# Two Helices on D-alanine–D-alanine Ligase A: A Study in Side-Chain Chemistry

## The starting complex

The target was D-alanine–D-alanine ligase A from the Terrabacteria group, a bacterial enzyme that joins two D-alanines for use in the cell wall. The binder was a minibinder of 63 residues. Every structure and every outcome described here was computed; nothing was measured at the bench.

Target sequence: MIEKAIEAREIEVAVLGNEDATASLPGEILTGNPFYDYEAKYLESSTKLVTPATLPEVQTRRLQEMALAAFRILEGEGMARVDFLLDRHSDAIYINELNSLPGFTEGSMFPLLWATSGLAYPALLDRLIELAIERHARRARLETRFRGGSGSDVSRRGGWPCRTG

Starting binder sequence: RRSLRALLARNPKKLSPEDVMEIVFYILFGPPEDPEDREILDELAEVLEEVRDEYRAARRRRR

A model of the two together, with the target as the first chain:
Amino acid sequence: MIEKAIEAREIEVAVLGNEDATASLPGEILTGNPFYDYEAKYLESSTKLVTPATLPEVQTRRLQEMALAAFRILEGEGMARVDFLLDRHSDAIYINELNSLPGFTEGSMFPLLWATSGLAYPALLDRLIELAIERHARRARLETRFRGGSGSDVSRRGGWPCRTG
Amino acid sequence: RRSLRALLARNPKKLSPEDVMEIVFYILFGPPEDPEDREILDELAEVLEEVRDEYRAARRRRR
């Protein structure tokens, strides 16, 4: 349905972190007007990246919350870009895709979203290096505990979560 | 398809940001099903620690 494709905004939110992941400000992908860009369509990509996306604060927070929830449910680590479709009429938000390997050149959406959110490219790279080091260290610890546990989850039973006792 | 061992053989101070990100992606998303891959992961993590130290030192020198 061509009208439905025109009636949605393409919004993207970046996620960065392991267990304590954070979300960027949303960004928007604007494509050229198909009606006037018929011939340009064969030669082009008139894609424009808008960071931050122009959105009410409530929608911004909602998109960020949905991105973090999706990242956690899919057991994401380190980074991801969550792509949304936002219905122009109803403001309904649909998750379109989660991309764990987004483009990472300085002109790519992922680093632009973080730059807009206050994390410039050099600092973003530093953070990703730290996250990779952290994931590696955690993976090594879990392997040691699993082998020592012999398939038993002793740590959960010995650690009463609300264990005010 | 570039060998991760070729990256390990290089001087960490001379790795490009693209090389560094390849290592980062492999550690974050690569499946370590082979015991040899686990040893490579340890070595790659050590390389990233050296890169981190070099980047921090470079920022302190830049004024």
């Amino acid at each position: 349905m061509i009208e439905k494709a025109i009636e949605a905004r393409e919004i993207e939110v970046a996620v960065l972190g392991n267990e304590d992941a954070t979300a960027s400000l949303p960004g928007e992908i604007l494509t050229g007007n198909p009606f006037y860009d018929y011939e340009a369509k064969y030669l082009e990509s008139s894609t424009k990246l808008v960071t931050p996306a122009t959105l009410p604060e409530v929608q911004t927070r909602r998109l960020q919350e949905m991105a973090l929830a999706a990242f956690r449910i899919l057991e994401g680590e380190g980074m991801a870009r969550v792509d949304f479709l936002l219905d122009r009429h109803s403001d309904a938000i649909y998750i379109n895709e989660l991309n764990s390997l987004p483009g990472f050149t300085e002109g790519s959406m992922f680093p632009l979203l973080w730059a807009t959110s206050g994390l410039a490219y050099p600092a973003l790279l530093d953070r990703l290096i730290e996250l990779a080091i952290e994931r590696h260290a955690r993976r090594a610890r879990l392997e040691t505990r699993f082998r020592g546990g012999s398939g038993s989850d002793v740590s959960r039973r010995g650690g009463w979560p609300c264990r005010t006792g | 398809r570039r060998s991760l061992r070729a990256l390990l053989a290089r001087n960490p101070k001379k790795l490009s940001p693209e090389d560094v990100m390849e290592i980062v992606f492999y550690i974050l998303f690569g499946p370590p099903e082979d015991p040899e891959d686990r040893e490579i992961l340890d070595e790659l993590a050590e390389v990233l620690e050296e890169v981190r130290d070099e980047y921090r030192a470079a920022r302190r020198r830049r004024r």

In the starting model, the binder met the target with its second and third helices. Helix 2 supplied most of the greasy surface. Binder Pro17, Val20, Met21 and Val24 lay along a target helix at Leu125, Leu128, Ile129 and Ala132. Binder Phe25, Leu28 and Phe29 reached the strand residue Met79 and the loop residues Glu77, Gly78, Ser100 and Leu101 of the target.

Helix 3 was more polar. Binder Arg52 and Arg56 paired with target Glu130, Arg59 with Asp126, and Arg38 with Glu143, while binder Asp42 hydrogen-bonded to target His136. Among these charged groups, binder Leu48 and Tyr55 touched target Ile129. This design was the first incumbent, the version against which each mutant was judged.

## Around Met79, Glu130 and His136

The first mutant carried two substitutions, F25M in helix 2 and R52N in helix 3. Its predicted binding was reduced. Met25 still touched target Met79 and Leu101, as Phe25 had. At position 52, however, the salt bridge to target Glu130 disappeared, and Asn52 rested on target Ile129 instead. The likely reason is that asparagine has no charge to offer Glu130, though the pairing with F25M leaves this unproven. The incumbent stayed.

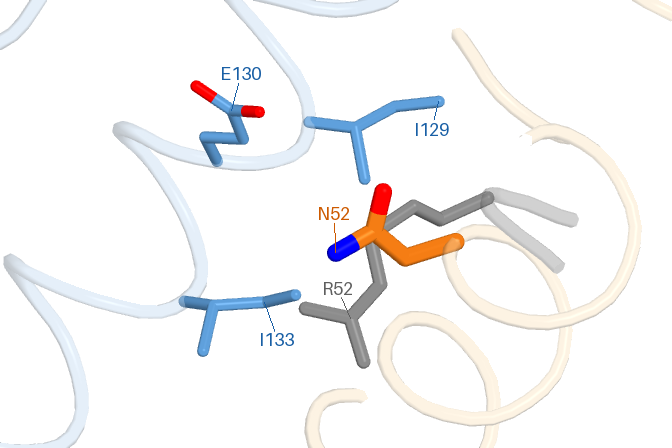
R52N in close-up, with the old side chain gray, the new one orange, and target Ile129, Glu130 and Ile133 blue. Dashes in these pictures mark polar contacts in a single prediction; a bond that most other predictions lack is treated as absent in the text.

Next came F25A in helix 2 together with A45I in helix 3. Computed binding was unchanged, and the incumbent was kept. Ala25 lost Met79 and only grazed target Leu101. Ile45 kept Ala45's contact with target His136 and added Ile133. Greasy surface gained at one position may have offset what was lost at the other. The salt bridge from binder Arg38 to target Glu143 also vanished, with no visible penalty.

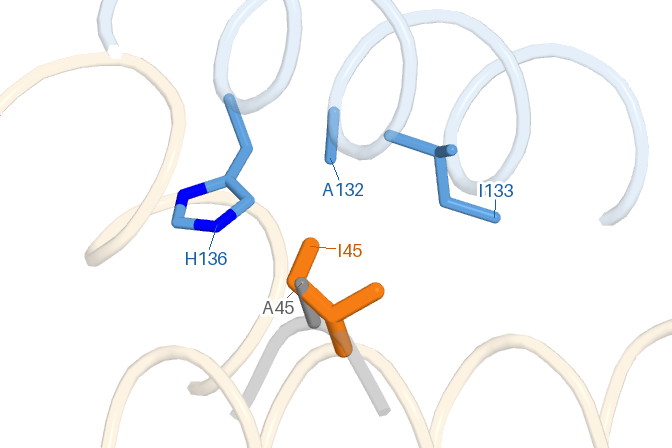
A45I in close-up, with target Ala132, Ile133 and His136.

Two neighbors in helix 3 were then replaced by isoleucine, L41I and D42I. Predicted binding went down, so the incumbent held its place. Leu41 had only brushed target His136 and Arg139, and Ile41 did little more than graze His136. Asp42 had hydrogen-bonded to His136; Ile42 touched the same residue without that bond, as expected of a side chain with no polar group. Binder Arg52 also lost its contact and salt bridge with target Glu130, so the drop cannot be pinned on one change.

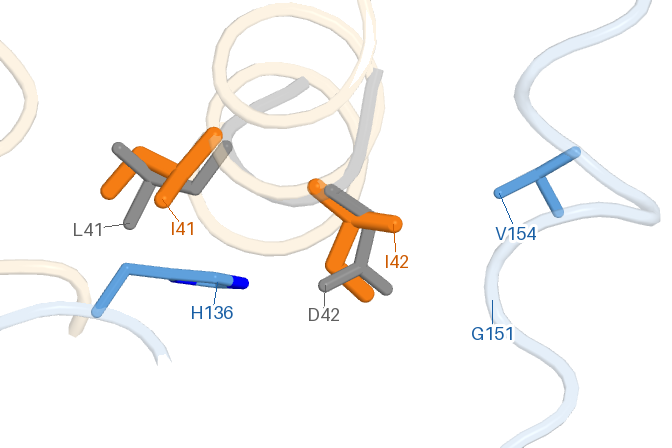
L41I and D42I in close-up, with the old binder laid onto the new pose and target His136, Gly151 and Val154 drawn.

## The buried faces of helices 2 and 3

The following mutant put methionine at two positions of helix 3, L48M and V51M. Computed binding fell sharply, and the incumbent remained. Leu48 had sat against target Ile129 and Ile133, while Val51 had only skimmed Ile129. The mutant could not be placed on the target with any confidence, so there are no new contacts to compare. Methionine is also greasy, and the old contacts alone do not explain so large a loss.

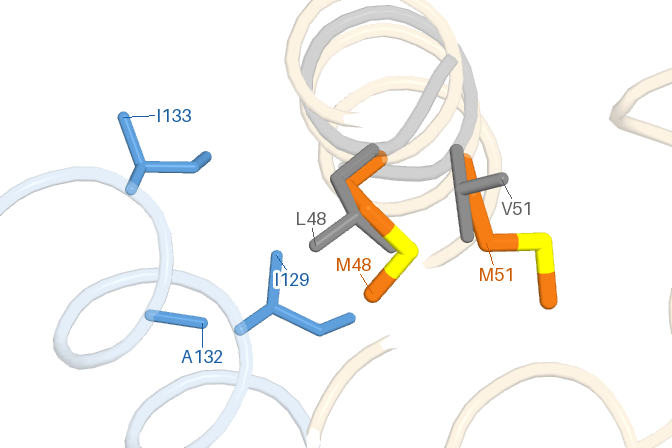
L48M and V51M in close-up, with target Ile129, Ala132 and Ile133.

In helix 2, V24W was combined with L28S. Predicted binding was greatly reduced, and the incumbent was retained. Val24 had nestled against target Leu128, Ile129 and Ala132. Leu28 had covered target Gly78, Ala132 and Arg135, with its backbone hydrogen-bonded to Arg135. Once again the model gave no dependable placement. Tryptophan is far bulkier than valine, and serine is smaller and more polar than leucine; either change could plausibly have upset this greasy surface, and the pair does not show which did.

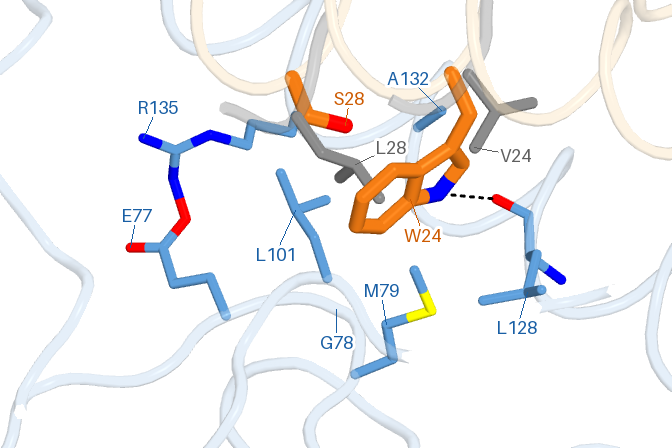
V24W and L28S in close-up, with target Glu77, Gly78, Met79, Leu101, Leu128, Ala132 and Arg135.

## The Gly78 and Leu101 loops

At the end of helix 2, the adjacent substitutions L28F and F29H were made together. Predicted binding improved, and both were carried forward in a new incumbent. Phe28 kept Leu28's contacts with target Gly78, Ala132 and Arg135 and extended to Glu77, Met79 and Leu131. His29 gave up Phe29's contacts with Glu77 and Met79 but stayed on Ser100 and Leu101, and its side chain hydrogen-bonded to the backbone of Ser100. The larger aromatic surface at position 28 probably helped, but the two effects were not separated.

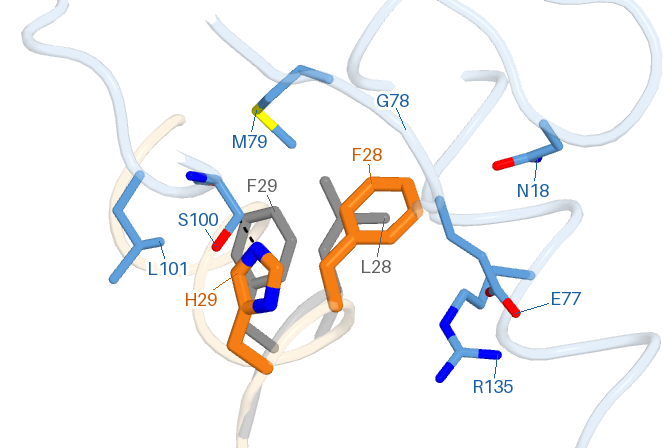
L28F and F29H in close-up, with target Asn18, Glu77, Gly78, Met79, Ser100, Leu101 and Arg135.

P17R, near the start of helix 2, was then tried with F28Q. Computed binding went down, and the incumbent stayed in place. Arg17 touched target Tyr121 and Leu125, just as Pro17 had. Gln28 lost Glu77 and Met79, though its side chain gained a hydrogen bond to the backbone of target Leu131. A polar glutamine probably made a poorer cover for this surface than phenylalanine, although P17R may have contributed.

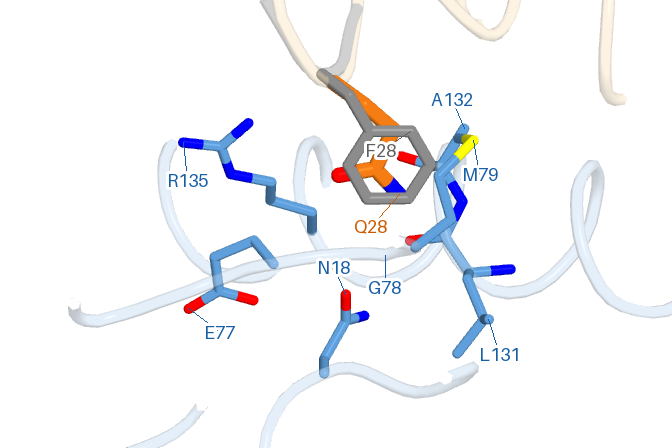
F28Q in close-up, with the old binder laid onto the new pose and target Asn18, Glu77, Gly78, Met79, Leu131, Ala132 and Arg135 drawn.

F28Q returned in another mutant, this time beside V24L. The predicted loss was large, and the incumbent survived. Before the change, Val24 had rested on target Ile129 and Ala132, and Phe28 had spanned Glu77 to Arg135. Afterward no reliable arrangement emerged. Since F28Q had also appeared in the preceding, less damaging mutant, the extra bulk of leucine at position 24 is a reasonable suspect, but no more than that.

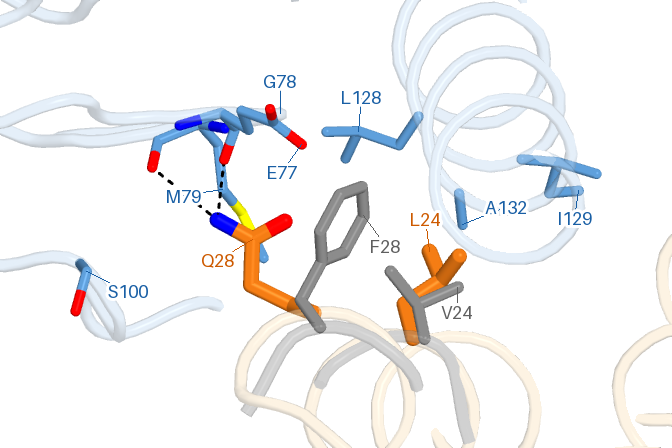
V24L and F28Q in close-up, with target Glu77, Gly78, Met79, Ser100, Leu128, Ile129 and Ala132.

The next mutant restored the original leucine with F28L and added R52N on helix 3. Predicted binding was reduced, leaving the incumbent unchanged. Leu28 no longer reached target Glu77 or Leu131, while Asn52 lost the salt bridge to Glu130 and lay on Ile129. A smaller side chain at 28 and a missing charge at 52 both fit the decline; their shares are unknown.

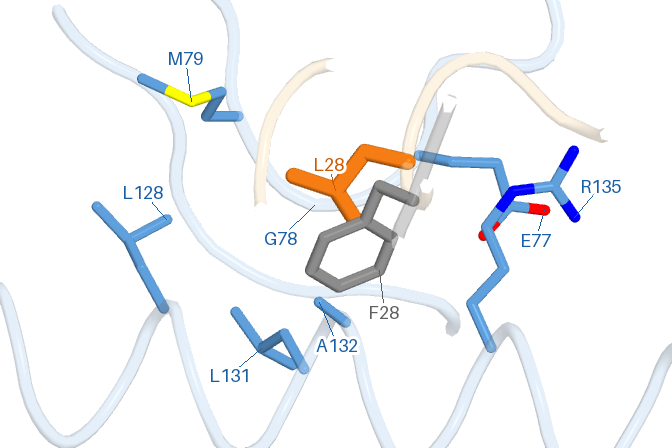
F28L in close-up, with target Glu77, Gly78, Met79, Leu128, Leu131, Ala132 and Arg135.

V24S and H29R were introduced together in helix 2. Computed binding held steady, and the incumbent was not replaced. Ser24 exchanged target Ile129 and Ala132 for Leu128. Arg29 had no lasting contact with the target, so the hydrogen bond to Ser100 was gone. Binder Pro17 and Glu18 moved onto target Phe104, while Phe25 and Phe28 both lost Met79. These mixed shifts do not clearly explain why the prediction stayed level.

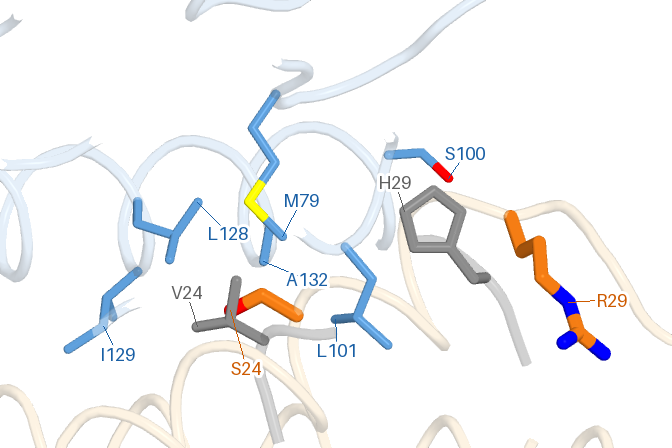
V24S and H29R in close-up, with target Met79, Ser100, Leu101, Leu128, Ile129 and Ala132.

F25Y and H29L followed, also as a pair. Predicted binding was again unchanged, and the incumbent continued. Tyr25 kept target Met79 and Leu101, and its side chain gained a hydrogen bond to the backbone of Pro102. Leu29 kept Leu101 but lost Ser100 and its hydrogen bond. One polar contact may simply have stood in for another.

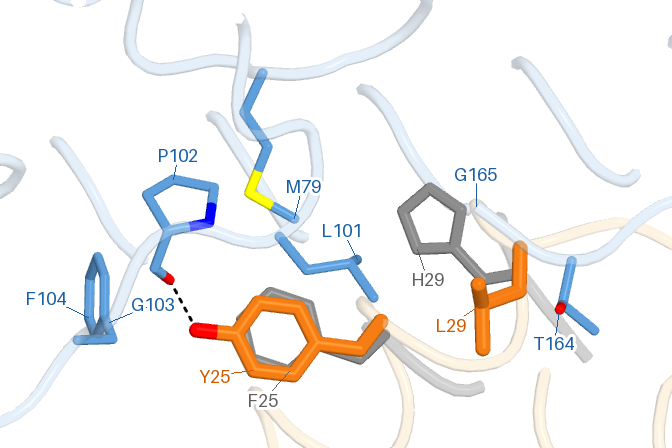
F25Y and H29L in close-up, with target Met79, Leu101, Pro102, Gly103, Phe104, Thr164 and Gly165.

## The rim near Arg139

E33S, in the loop between the helices, was paired with L41N in helix 3. Computed binding did not move, and the incumbent was kept. Neither Glu33 nor Ser33 made steady contact with the target. Leu41 and Asn41 both merely skirted target His136 and Arg139. With so little contact at either position, a level result is unsurprising.

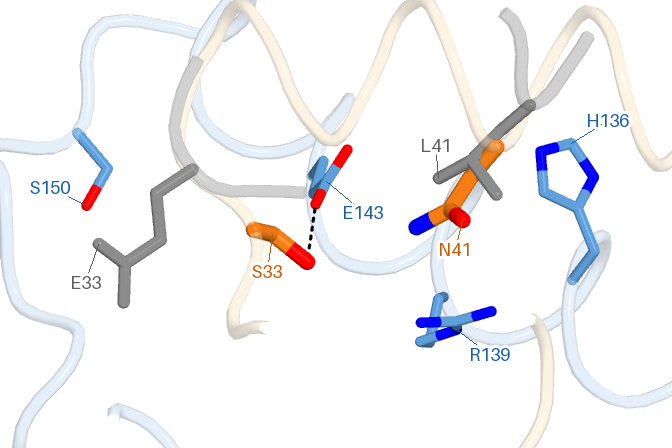
E33S and L41N in close-up, with target His136, Arg139, Glu143 and Ser150.

I27L in helix 2 was tested alongside L41M in helix 3. Predicted binding was much the same, and the incumbent remained. Leu27 preserved Ile27's contact with target Ala132 and its backbone hydrogen bond to Arg139, while Met41 stayed at the margin near His136 and Arg139. These were swaps between greasy side chains of similar size, in keeping with the flat result.

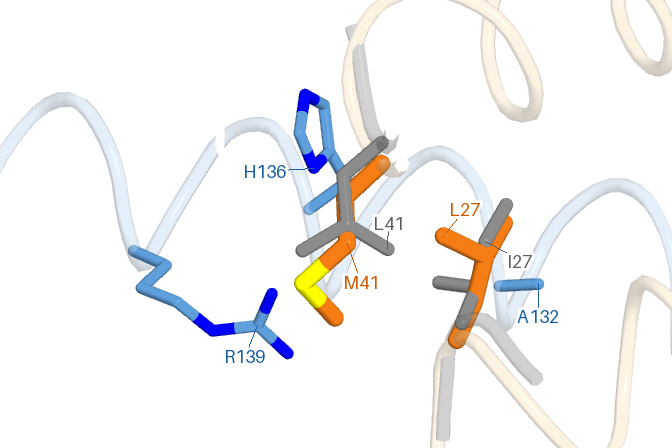
I27L and L41M in close-up, with target Ala132, His136 and Arg139.

## The acidic patch at Asp126

R1G, at the binder's first residue, was combined with Y55R in helix 3. Predicted binding improved, and both substitutions entered a new incumbent. Position 1 had no steady contact before or after. Tyr55 had lain on target Leu125 and Ile129. Arg55 kept Leu125, formed a salt bridge with Asp126 and hydrogen-bonded through its side chain to the backbone of Pro122. A positive charge beside an acidic residue is the likeliest source of the gain, though R1G was never tested alone.

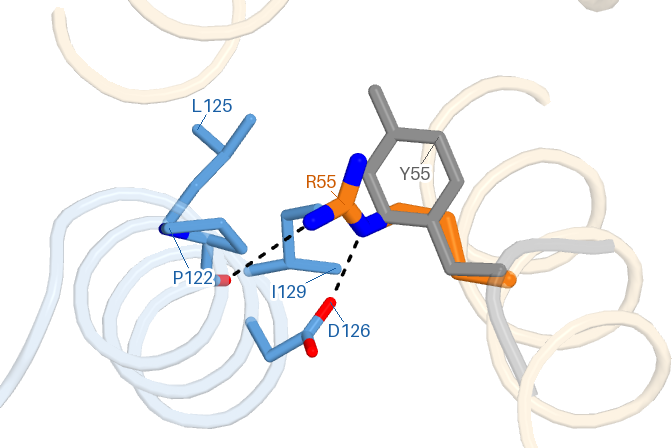
Y55R in close-up, with target Pro122, Leu125, Asp126 and Ile129.

R55F then replaced that arginine, accompanied by F25V in helix 2. Computed binding dropped steeply, and the incumbent stood. Phe55 just grazed target Asp126, without the salt bridge, the hydrogen bond or the contact with Leu125. Val25 kept Leu101 but lost Met79. Phenylalanine carries no charge to pair with Asp126, which probably mattered, but F25V may have added to the damage.

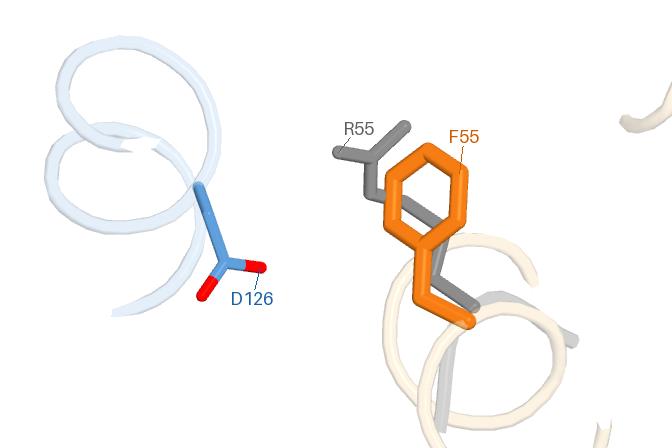
R55F in close-up, with the old binder laid onto the new pose and target Asp126 drawn.

## The N-terminal loop, helix 2 and the turn

K14E, in the loop before helix 2, came with E22D within that helix. Predicted binding was unaffected, and the incumbent carried on. Neither position made steady contact with the target in either version, which fits the lack of response, even though K14E reversed a charge.

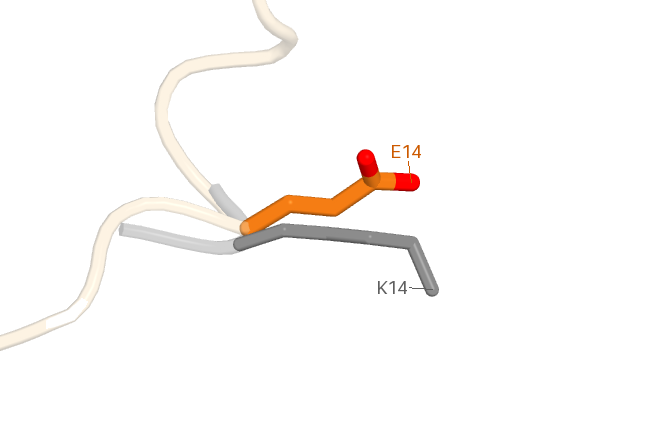
K14E in close-up, where no target residue is close enough to be drawn.

E22D appeared again, now with G30A in the turn after helix 2. Computed binding was once more unchanged, and the incumbent was retained. Asp22 stayed clear of the target, and Ala30 only grazed target Arg139. Adding so small a side chain there gave the model little new surface.

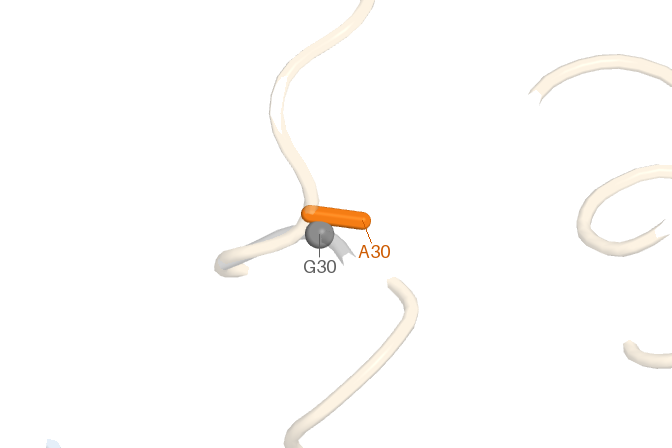
G30A in close-up, where no target residue is close enough to be drawn.

The last incumbent was therefore the best design overall. It carried L28F, F29H, R1G and Y55R, and its predicted binding was greatly improved over the starting design.

Final binder sequence: GRSLRALLARNPKKLSPEDVMEIVFYIFHGPPEDPEDREILDELAEVLEEVRDERRAARRRRR

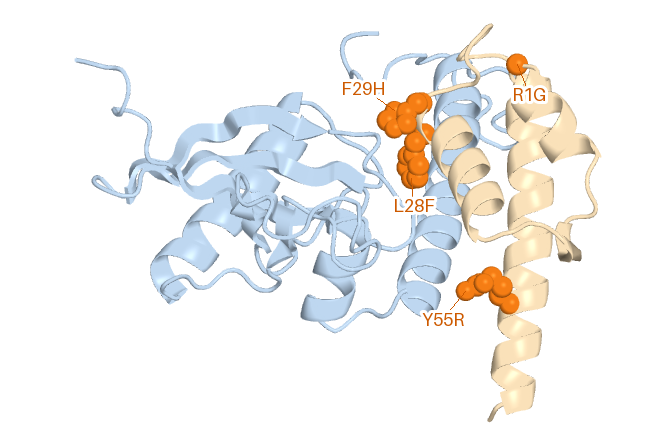
The whole final complex, with the target pale blue, the binder pale orange, and the side chains that differ from the start shown as orange spheres.

## What this target wants from a binder

The predictions favor a greasy helix 2 laid against target Leu125, Leu128, Ile129 and Ala132, and continuing to Met79 and Leu101. Position 28 mattered most clearly there. Phenylalanine was favored over leucine and glutamine, and the one mutant with serine also did badly, though every comparison included a second substitution. A broad aromatic side chain is the best-supported choice.

Position 24 is better kept small. Both mutants with a larger residue there, tryptophan or leucine, fared much worse, while one with serine held level; all had partners. Position 29 was more forgiving: histidine was part of an improvement, yet mutants with arginine or leucine matched it. Position 25 tolerated tyrosine, and alanine in the earlier background, so its losses with methionine and valine may belong partly to their partners.

On helix 3, the predictions favor positive charge facing the target's acidic residues. Arginine at 55, near Asp126, was the strongest example, and arginine at 52, near Glu130, is worth keeping, since both mutants with asparagine there declined. Aspartate at 42 suits His136, and leucine at 48 is a sensible default, although each rests on a single paired test. The Arg38 salt bridge to Glu143 seems less critical, as it disappeared twice without a predicted cost.

What to avoid, then, is polar or undersized replacement at 28, added bulk at 24, and loss of charge at 52 or 55. Positions 14, 22, 30 and 33, which had little or no contact with the target, offered no predicted gain from the substitutions tried. They may be freer to serve other needs, such as solubility.